# Improving an antibody Fv against a DUF4440 domain, one edit at a time

The target is a DUF4440 domain-containing protein from the Bacteroidota/Chlorobiota group.

Target sequence: MIEEQLKKQFQQIENNFNIAVISNKVDEIKKCITSDWVLVDSQGGIIPQEGFFKVLEQGSLTHSTMTKEILRVKVYGDIALVTGRGQNTGTWQGQPLEADEWITDVYKKENDQWLCVLTHLTPVKK

Starting antibody Fv, heavy and light chains: VH: QVQLKQSGAELMKPGASVKISCKATGYTSNSPVLEWVKQRPGHGLEWIGEIFLKNQKANYNEKFKGKATLTADTSSNTAYMQLSSLTSEDSAVYYCARPLPPKGYFYIWAFFAFWGQGTSVTVSS VL: DIQLTQSPASLSASVGETVTITCRASGNSYSRIAWYQQKQGKSPQLLVYNDYELADGVPSRFSGSGSGTQYSLKINSLQPEDFGNYYCQHSSFSSITFGGGTKLELK

This is the structural model for those sequences.
């Protein structure tokens, strides 16, 4: 019951985050994350936001579609663990890419706003 | 095997501009980026910047913004560096280089595995 | 942003000796170190990348090590072809920086 209410809340937060990412605009993405947000990728390791922003600003990485279905939400005070399955499409260095991933986003509540501190990606095995 | 061939030595007057080229061969698809490095005697190596050949976007070391302009011709797999308003401080050997191939979508570290032969630029005093 | 202090600036050694060159970074913000050899009149050649990994074709007498902001290149049992200049290089998202270099000379 409480978890279903939290899933709906965080589904809207994740939808807004996905909209920011597929905009490919750094300023929009910054509205969804903390100043120390990192991305953990299975092949690239720990990616600070500066590195993620670099590849977006250069046009090396683009996203065109992005979805995430939340499967689990746990809140511990001002920290939320939001786990789901996400799919996205885009380009990497001009070549089409697709991803199907288990995603955990860690959120921190600051001034009544949930901001993402960490995105951890694990590829779904075929 | 990847090879980087640079244009020949340049003798220039102060205030002029020079454009040097770097042609990549031996790797024809998905050539992501070329790096440029300056070497003056006694000053070691300095990173100038990089250019993505596909979309021609360039990143510069702050020190070289306004001095260097990086461009590319993707059809010929050739990158160019133009140096403007030349002074004696611009006299150096200039290298193009290519990093190791990316290991994943977010490969962020550049380690210069392939180097051109260098282009000597001499600015007369 | 990141400064590299490489030492020593020059080093004399004999064939068969073991030498160590050090590189200190002013910070370690998600970055990696590489090492290059450059012989007189030649382009630099990659020796070590990603802190510890040998580039293809580099003899195993070369090794990289490091902890925190301190990194080293070790050359065991120097050979005549090992004399020349050595540079460390720091790579991060926002910058690429080279050390000042070490001239390795035959004693």
């Amino acid at each position: 019951m409480i978890e279903e209410q939290l899933k709906k809340q965080f589904q809207q937060i994740e939808n807004n985050f996905n909209i920011a990412v597929i905009s490919n605009k750094v300023d929009e993405i910054k509205k969804c994350i903390t100043s120390d947000w990192v991305l953990v990728d299975s092949q690239g390791g720990i990616i600070p936001q500066e590195g993620f922003f670099k590849v977006l600003e250069q046009g090396s990485l683009t996203h065109s579609t992005m979805t995430k279905e939340i499967l689990r939400v746990k809140v511990y005070g001002d920290i939320a663990l939001v786990t789901g399955r996400g799919q996205n499409t885009g380009t990497w260095q001009g070549q089409p890419l697709e991803a199907d991933e288990w995603i955990t986003d860690v959120y921190k509540k600051e001034n009544d706003q949930w901001l993402c501190v960490l995105t951890h990606l694990t590829p779904v095995k075929k | 095997q990847v090879q980087l061939k640079q244009s020949g030595a340049e003798l220039m007057k102060p205030g002029a501009s020079v454009k040097i080229s770097c042609k990549a061969t031996g790797y024809t698809s998905n050539s992501p980026v070329l790096e440029w490095v300056k070497q003056r005697p006694g000053h070691g190596l300095e990173w100038i910047g990089e250019i993505f050949l596909k979309n021609q976007k360039a990143n510069y070391n702050e020190k070289f913004k306004g001095k260097a302009t990086l461009t590319a011709d993707t059809s010929s797999n050739t990158a160019y560096m133009q140096l403007s308003s030349l002074t004696s401080e611009d006299s150096a050997v200039y290298y193009c280089a290519r990093p190791l191939p990316p290991k994943g979508y977010f490969y962020i570290w550049a380690f210069f595995a392939f180097w051109g032969q260098g282009t000597s630029v001499t600015v007369s005093s | 942003d990141i400064q590299l202090t490489q030492s020593p600036a020059s080093l004399s050694a004999s064939v068969g000796e073991t030498v160590t060159i050090t590189c200190r970074a002013s910070g370690n913000s998600y970055s990696r170190i590489a090492w290059y050899q450059q012989k007189q009149g030649k382009s630099p050649q990659l020796l070590v990348y990603n802190d510890y990994e040998l580039a293809d074709g580099v003899p195993s007498r070369f090794s990289g090590s490091g902890s925190g902001t301190q990194y080293s290149l070790k050359i065991n049992s120097l050979q005549p072809e090992d004399f020349g200049n050595y540079y460390c290089q720091h790579s991060s998202f926002s910058s690429i920086t080279f050390g000042g270099g070490t001239k390795l000379e035959l004693k």

Nothing here was measured in a laboratory: the structures, the contacts and the effects of every edit are all computed predictions. Residues are numbered sequentially along each chain shown.

## The third light-chain loop

The first candidate carried F to R at position 93 of the light chain, in CDR-L3. It was inferior by the score, so the starting design remained the running best. In that design, light F93 lay against P48, E50 and G51 of the target, while its backbone hydrogen-bonded to target K54. With arginine there, the model no longer placed the side chain reliably. A likely reason is that a charged, flexible chain is a poor substitute for an aromatic ring beside a proline and a glycine.

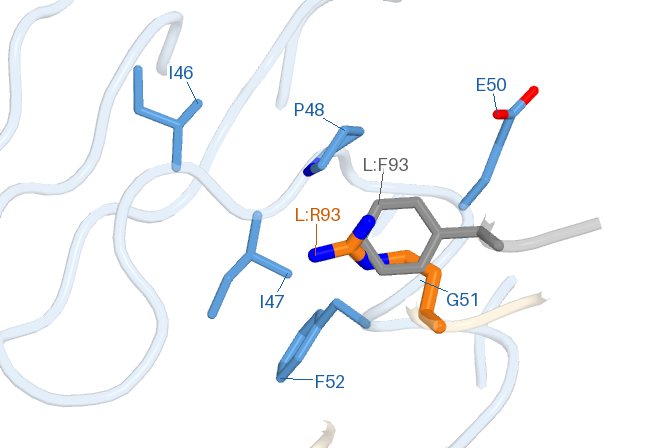
Light F93R near target I46, I47, P48, E50, G51 and F52, with the old side chain in gray, the new one in orange and the target's residues in blue. These views use one predicted model apiece and draw its polar contacts as dashes; the text goes by what most predictions agree on, which may be fewer bonds.

## The third heavy-chain loop

The next candidate changed F to L at position 106 of the heavy chain, in CDR-H3. By the score it was level with the running best, which stayed as it was. That is surprising from the contacts alone. Heavy F106 had been buried among target L39, D41, I47, F52, V55 and L61, whereas the leucine only grazed Q43 and G44. Two neighbors picked up contacts, heavy I108 against I47 and heavy W109 against G44. These may have offset the loss, though the contacts cannot prove it.

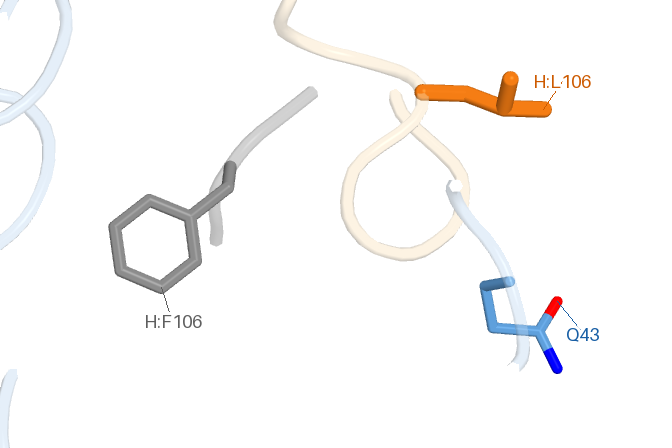
Heavy F106L near target Q43, with the old binder laid onto the new pose.

Further along the same loop, a candidate took W to L at position 109 of the heavy chain. It, too, came out level by the score and was not carried forward. Neither the tryptophan nor the leucine held a steady contact with the target, so the exchange probably had little to lose at this spot. The only listed change was nearby, where heavy I108 came to rest on target V55.

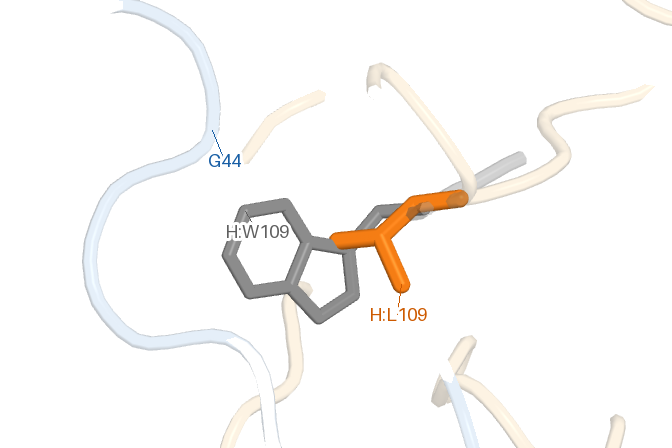
Heavy W109L near target G44.

Then came G to P at position 104 of the heavy chain. The score could not separate it from the running best, and the glycine was kept. Heavy G104 had touched target Q43 and W92 only lightly, and the proline touched Q43 just as lightly. Heavy I108 gained packing on I47 and heavy W109 gained packing on G44, yet neither showed up as a predicted improvement. Position 104 seems to sit at the margin of the interface.

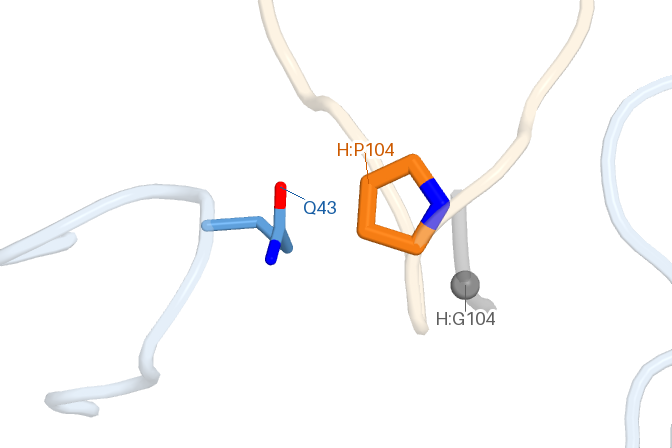
Heavy G104P near target Q43, with the old binder laid onto the new pose.

Next door, a candidate replaced Y with R at position 105 of the heavy chain. This one was superior by the score and became the running best. Heavy Y105 had rested on target L97. The arginine instead formed a salt bridge with target E101, and heavy W109 settled against G44. The simplest inference is charge: a positive side chain suits an acidic target residue that the tyrosine had left unpaired.

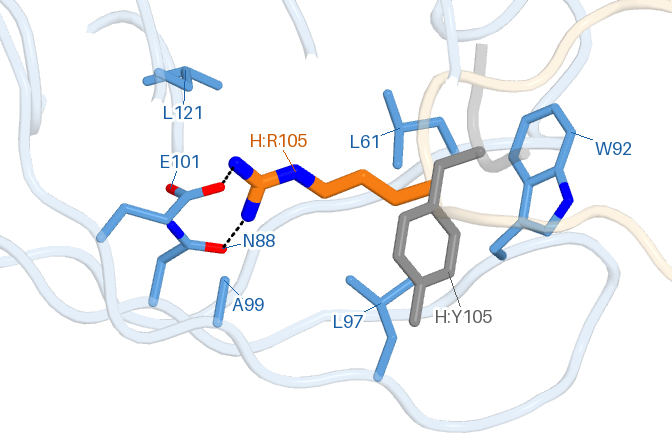
Heavy Y105R near target L61, N88, W92, L97, A99, E101 and L121.

## The first light-chain loop and its heavy-chain neighbor

With heavy R105 in place, a candidate changed Y to G at position 30 of the light chain, in CDR-L1. It was inferior by the score, and the running best kept its tyrosine. Light Y30 had packed on target I46 and P48, two hydrophobic residues. Glycine has no side chain to cover them, which probably explains the predicted loss. The model did not place the glycine with confidence either.

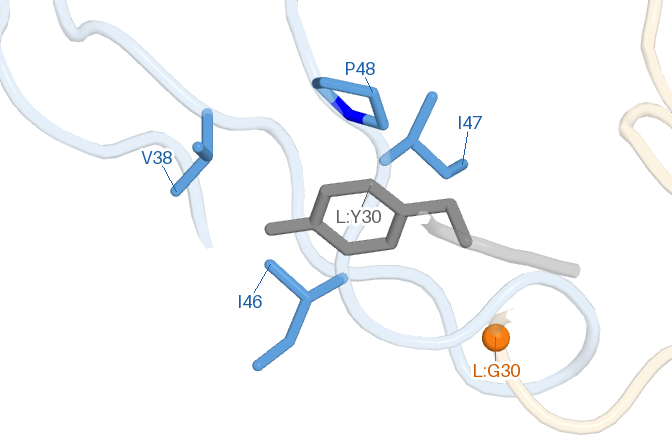
Light Y30G near target V38, I46, I47 and P48, with the variant laid onto the earlier design's pose.

Back in CDR-H3, the following candidate changed K to L at position 103 of the heavy chain. It ended level with the running best by the score, so the lysine stayed. Heavy K103 had made no steady contact, and the leucine merely brushed target Q43. Elsewhere the changes pulled in both directions: the side chain of light Y30 gained a hydrogen bond to the backbone of target G44, while heavy P102 lost its packing on W92. Such a trade may account for the lack of any net effect.

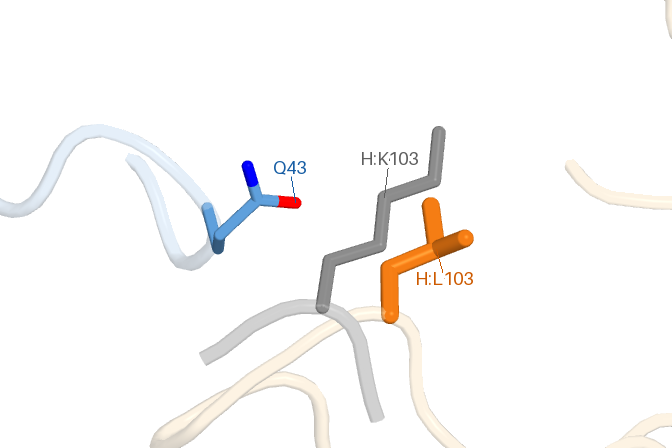
Heavy K103L near target Q43.

In CDR-L1 again, R became H at position 32 of the light chain. The score put this candidate on a par with the running best, and it was set aside. Light R32 had skimmed target G44, and the histidine skimmed G44 and G45, so the local contact stayed slight. Larger shifts appeared in the heavy chain. The side chains of S31 and N55 gained hydrogen bonds to the backbones of target Q93 and Q58, and F52 packed on S60, but heavy F106 lost its contact with target F52. Why these gains brought no predicted advantage is not clear from the contacts.

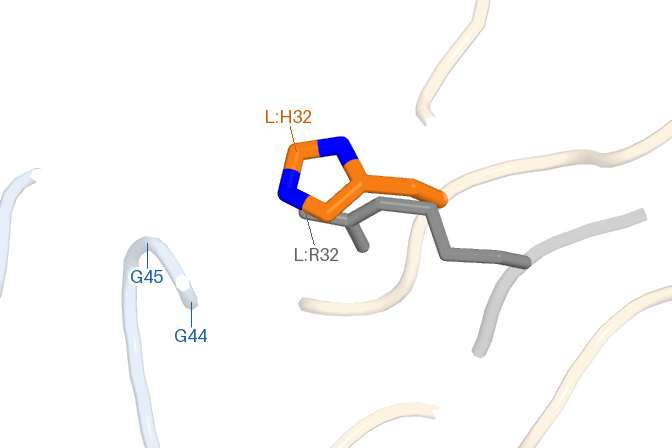
Light R32H near target G44 and G45.

## The second heavy-chain loop together with light position 93

One candidate made two edits at once: N to S at position 59 of the heavy chain, in CDR-H2, and F to Y at position 93 of the light chain. The pair was superior by the score, and both edits were carried forward. Heavy N59 had no steady contact, and its serine replacement only grazed target Q58. Light Y93 kept the packing on target P48, E50 and G51, and its backbone hydrogen-bonded to K54. Tyrosine preserves the aromatic ring that the earlier arginine lacked, which probably helped it fit. Two other contacts also appeared: the side chain of heavy N55 bonded to the backbone of Q58, and heavy R105 formed a salt bridge with D41. Because the edits came together, neither can be given the credit.

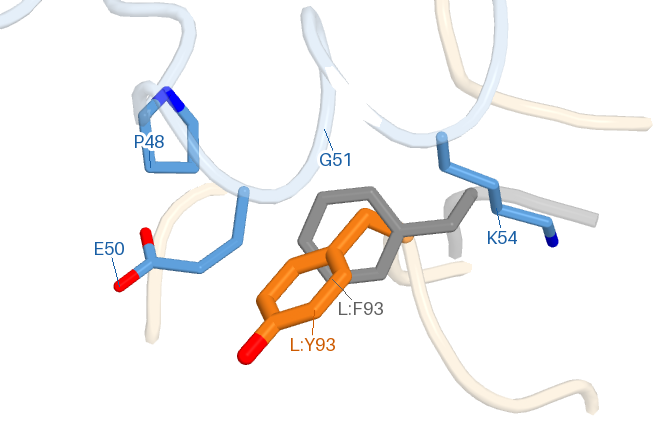
Light F93Y, from the candidate that also carried heavy N59S, near target P48, E50, G51 and K54.

## The third heavy-chain loop beside the first

The next candidate put S in place of Y at position 107 of the heavy chain, in CDR-H3. It was superior by the score and became the running best. Heavy Y107 had lightly touched target Q43, V55 and W92, and the smaller serine still touched V55 and W92. The one listed gain was at heavy I108, which now packed on target P48. That hydrophobic contact may have contributed, but the contacts offer no fuller explanation.

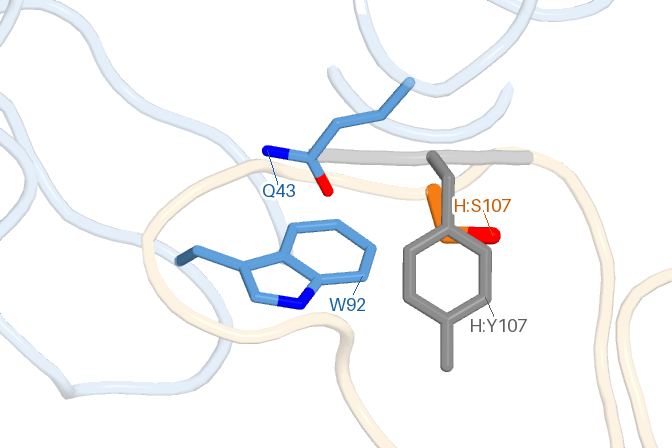
Heavy Y107S near target Q43 and W92.

In CDR-H1, a candidate changed N to T at position 30 of the heavy chain. Its score was level with that of the running best, which kept the asparagine. Heavy N30 had lightly touched target G94, and the threonine lightly touched Q95 instead. Both side chains are small and polar, so a modest effect is unsurprising. The salt bridge from heavy R105 to D41 disappeared, with no clear predicted penalty.

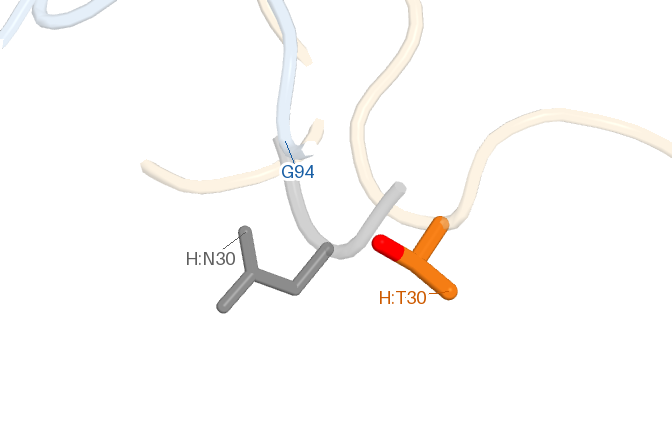
Heavy N30T near target G94.

Heavy position 106 then came up a second time, now as F to Y. The candidate was inferior by the score, and the phenylalanine stayed. In the running best, heavy F106 packed on target L39, I47, F52, V55, L61 and W92. The tyrosine kept L39, I47, F52 and L61, gave up V55 and W92, and reached D41 and L121. Heavy R105 lost its salt bridge with D41 and its packing on Q43, though it gained a hydrogen bond to N88 and packing on W92. Heavy P102 gained packing on Q93, while I108 let go of I47. Tyrosine's polar hydroxyl may be a poor match for so hydrophobic a pocket.

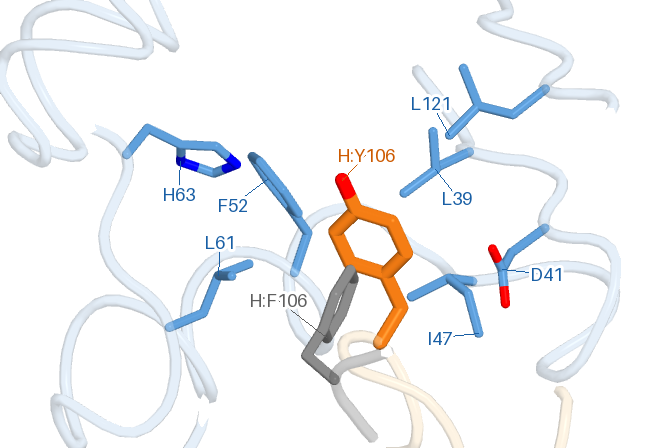
Heavy F106Y near target L39, D41, I47, F52, L61, H63 and L121.

## The second heavy-chain loop and its surroundings

In CDR-H2, a candidate took L to P at position 53 of the heavy chain. It was superior by the score and became the running best. Neither residue held a steady contact with the target, so any benefit must be indirect. The backbone of heavy V33 gained a hydrogen bond to target Q93, heavy F52 moved its packing from Q58 to Q93, and heavy R105 exchanged Q43 for A99. These shifts accompany the predicted gain, but they do not show how the proline would cause it.

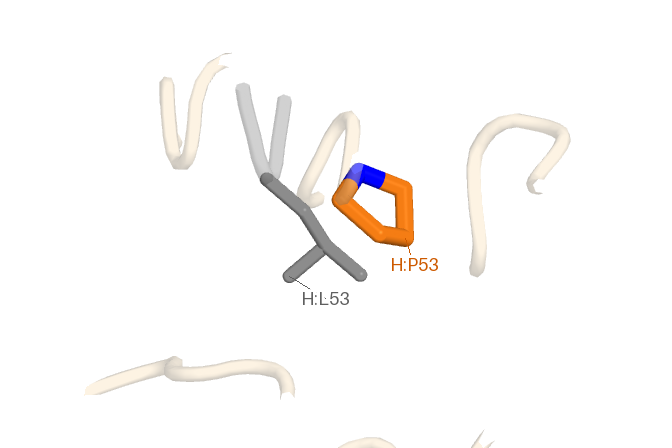
Heavy L53P, where no target residue is close enough to be drawn.

Two CDR-H3 edits came next as a pair: P to I at position 102 and S to V at position 107, both in the heavy chain. The candidate was far inferior by the score, and neither edit was kept. Heavy P102 had packed on target W92, whereas the isoleucine met W92 through a backbone hydrogen bond. Valine at 107 grazed V55 and W92, just as the serine had. Farther away, heavy V33 lost its bond to Q93 and its packing there, and F52 left G59 for Q58. Heavy N55 gained packing on Q58 and a side-chain hydrogen bond to the backbone of E57. The lost contacts may be part of the reason, but the pair does not reveal which edit did the damage.

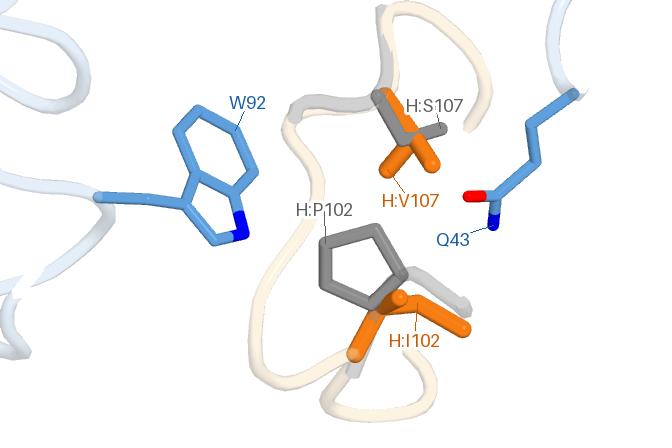
Heavy P102I and S107V together, near target Q43 and W92.

Another CDR-H2 candidate changed K to P at position 57 of the heavy chain. It was inferior by the score, leaving the running best intact. The side chain of heavy K57 had hydrogen-bonded to the backbone of target E57. Proline's side chain cannot form such a bond, and it made no steady contact of its own, which probably explains much of the predicted loss. The V33 bond to Q93 and the N55 bond to Q58 vanished too, while F52 swapped Q93 for Q58.

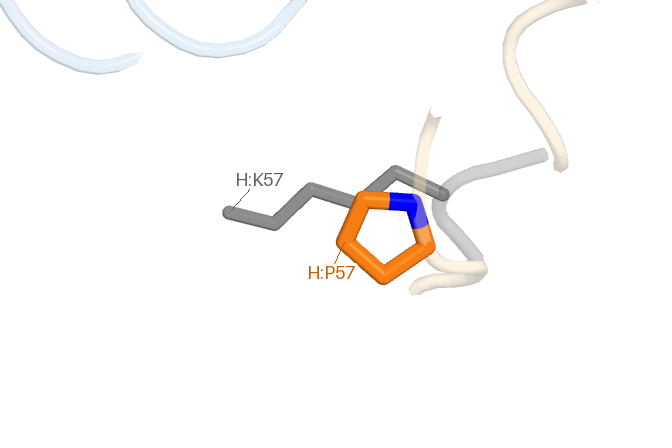
Heavy K57P, with the old binder laid onto the new pose and no target residue close enough to be drawn.

The overall best was therefore the design carrying L53P, N59S, Y105R and Y107S in the heavy chain and F93Y in the light chain. It was far superior to the starting design by the score.

Final design, heavy and light chains: VH: QVQLKQSGAELMKPGASVKISCKATGYTSNSPVLEWVKQRPGHGLEWIGEIFPKNQKASYNEKFKGKATLTADTSSNTAYMQLSSLTSEDSAVYYCARPLPPKGRFSIWAFFAFWGQGTSVTVSS VL: DIQLTQSPASLSASVGETVTITCRASGNSYSRIAWYQQKQGKSPQLLVYNDYELADGVPSRFSGSGSGTQYSLKINSLQPEDFGNYYCQHSSYSSITFGGGTKLELK

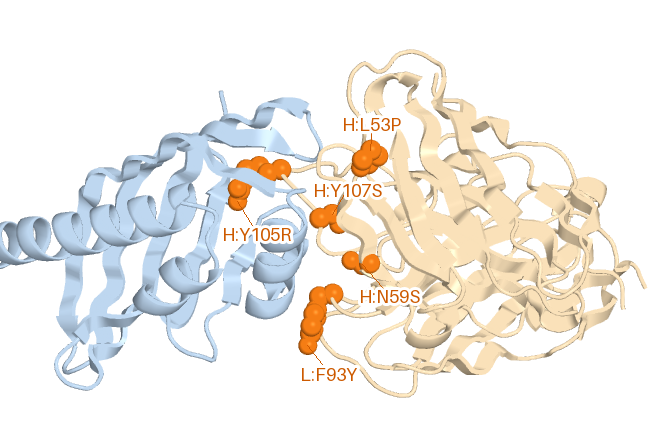
The whole final complex, with the target in pale blue, the binder in pale orange and the side chains that differ from the start as orange spheres.

## What this target wants from a binder

The predictions favor an aromatic group for the hydrophobic pocket formed by target L39, I47, F52, V55, L61 and W92. Heavy F106 fills it, and tyrosine there was inferior. Leucine was level in an earlier background, so phenylalanine is a sound choice rather than a proven necessity.

Around target I46, P48, E50 and G51, they favor aromatic light-chain residues: tyrosine at 30, and phenylalanine or tyrosine at 93. Glycine at 30 and arginine at 93 are best avoided. The advantage of tyrosine over phenylalanine at 93 remains unproven, since it arrived with heavy N59S.

Charge matters at the edges. Arginine at heavy 105 suits target E101, and heavy K57 is worth keeping for its bond to the backbone of E57. Heavy E50 pairs with target K54 in the final model, a sensible contact to preserve, although it was never varied.

Serine at heavy 107 and proline at heavy 53 are also favored, for reasons the contacts leave largely open. Changing heavy P102 and S107 together to isoleucine and valine is best avoided, with the blame undivided. The single edits tried at heavy 30, 103, 104 and 109 and at light 32 made no clear difference, so the predictions give little reason to prefer them.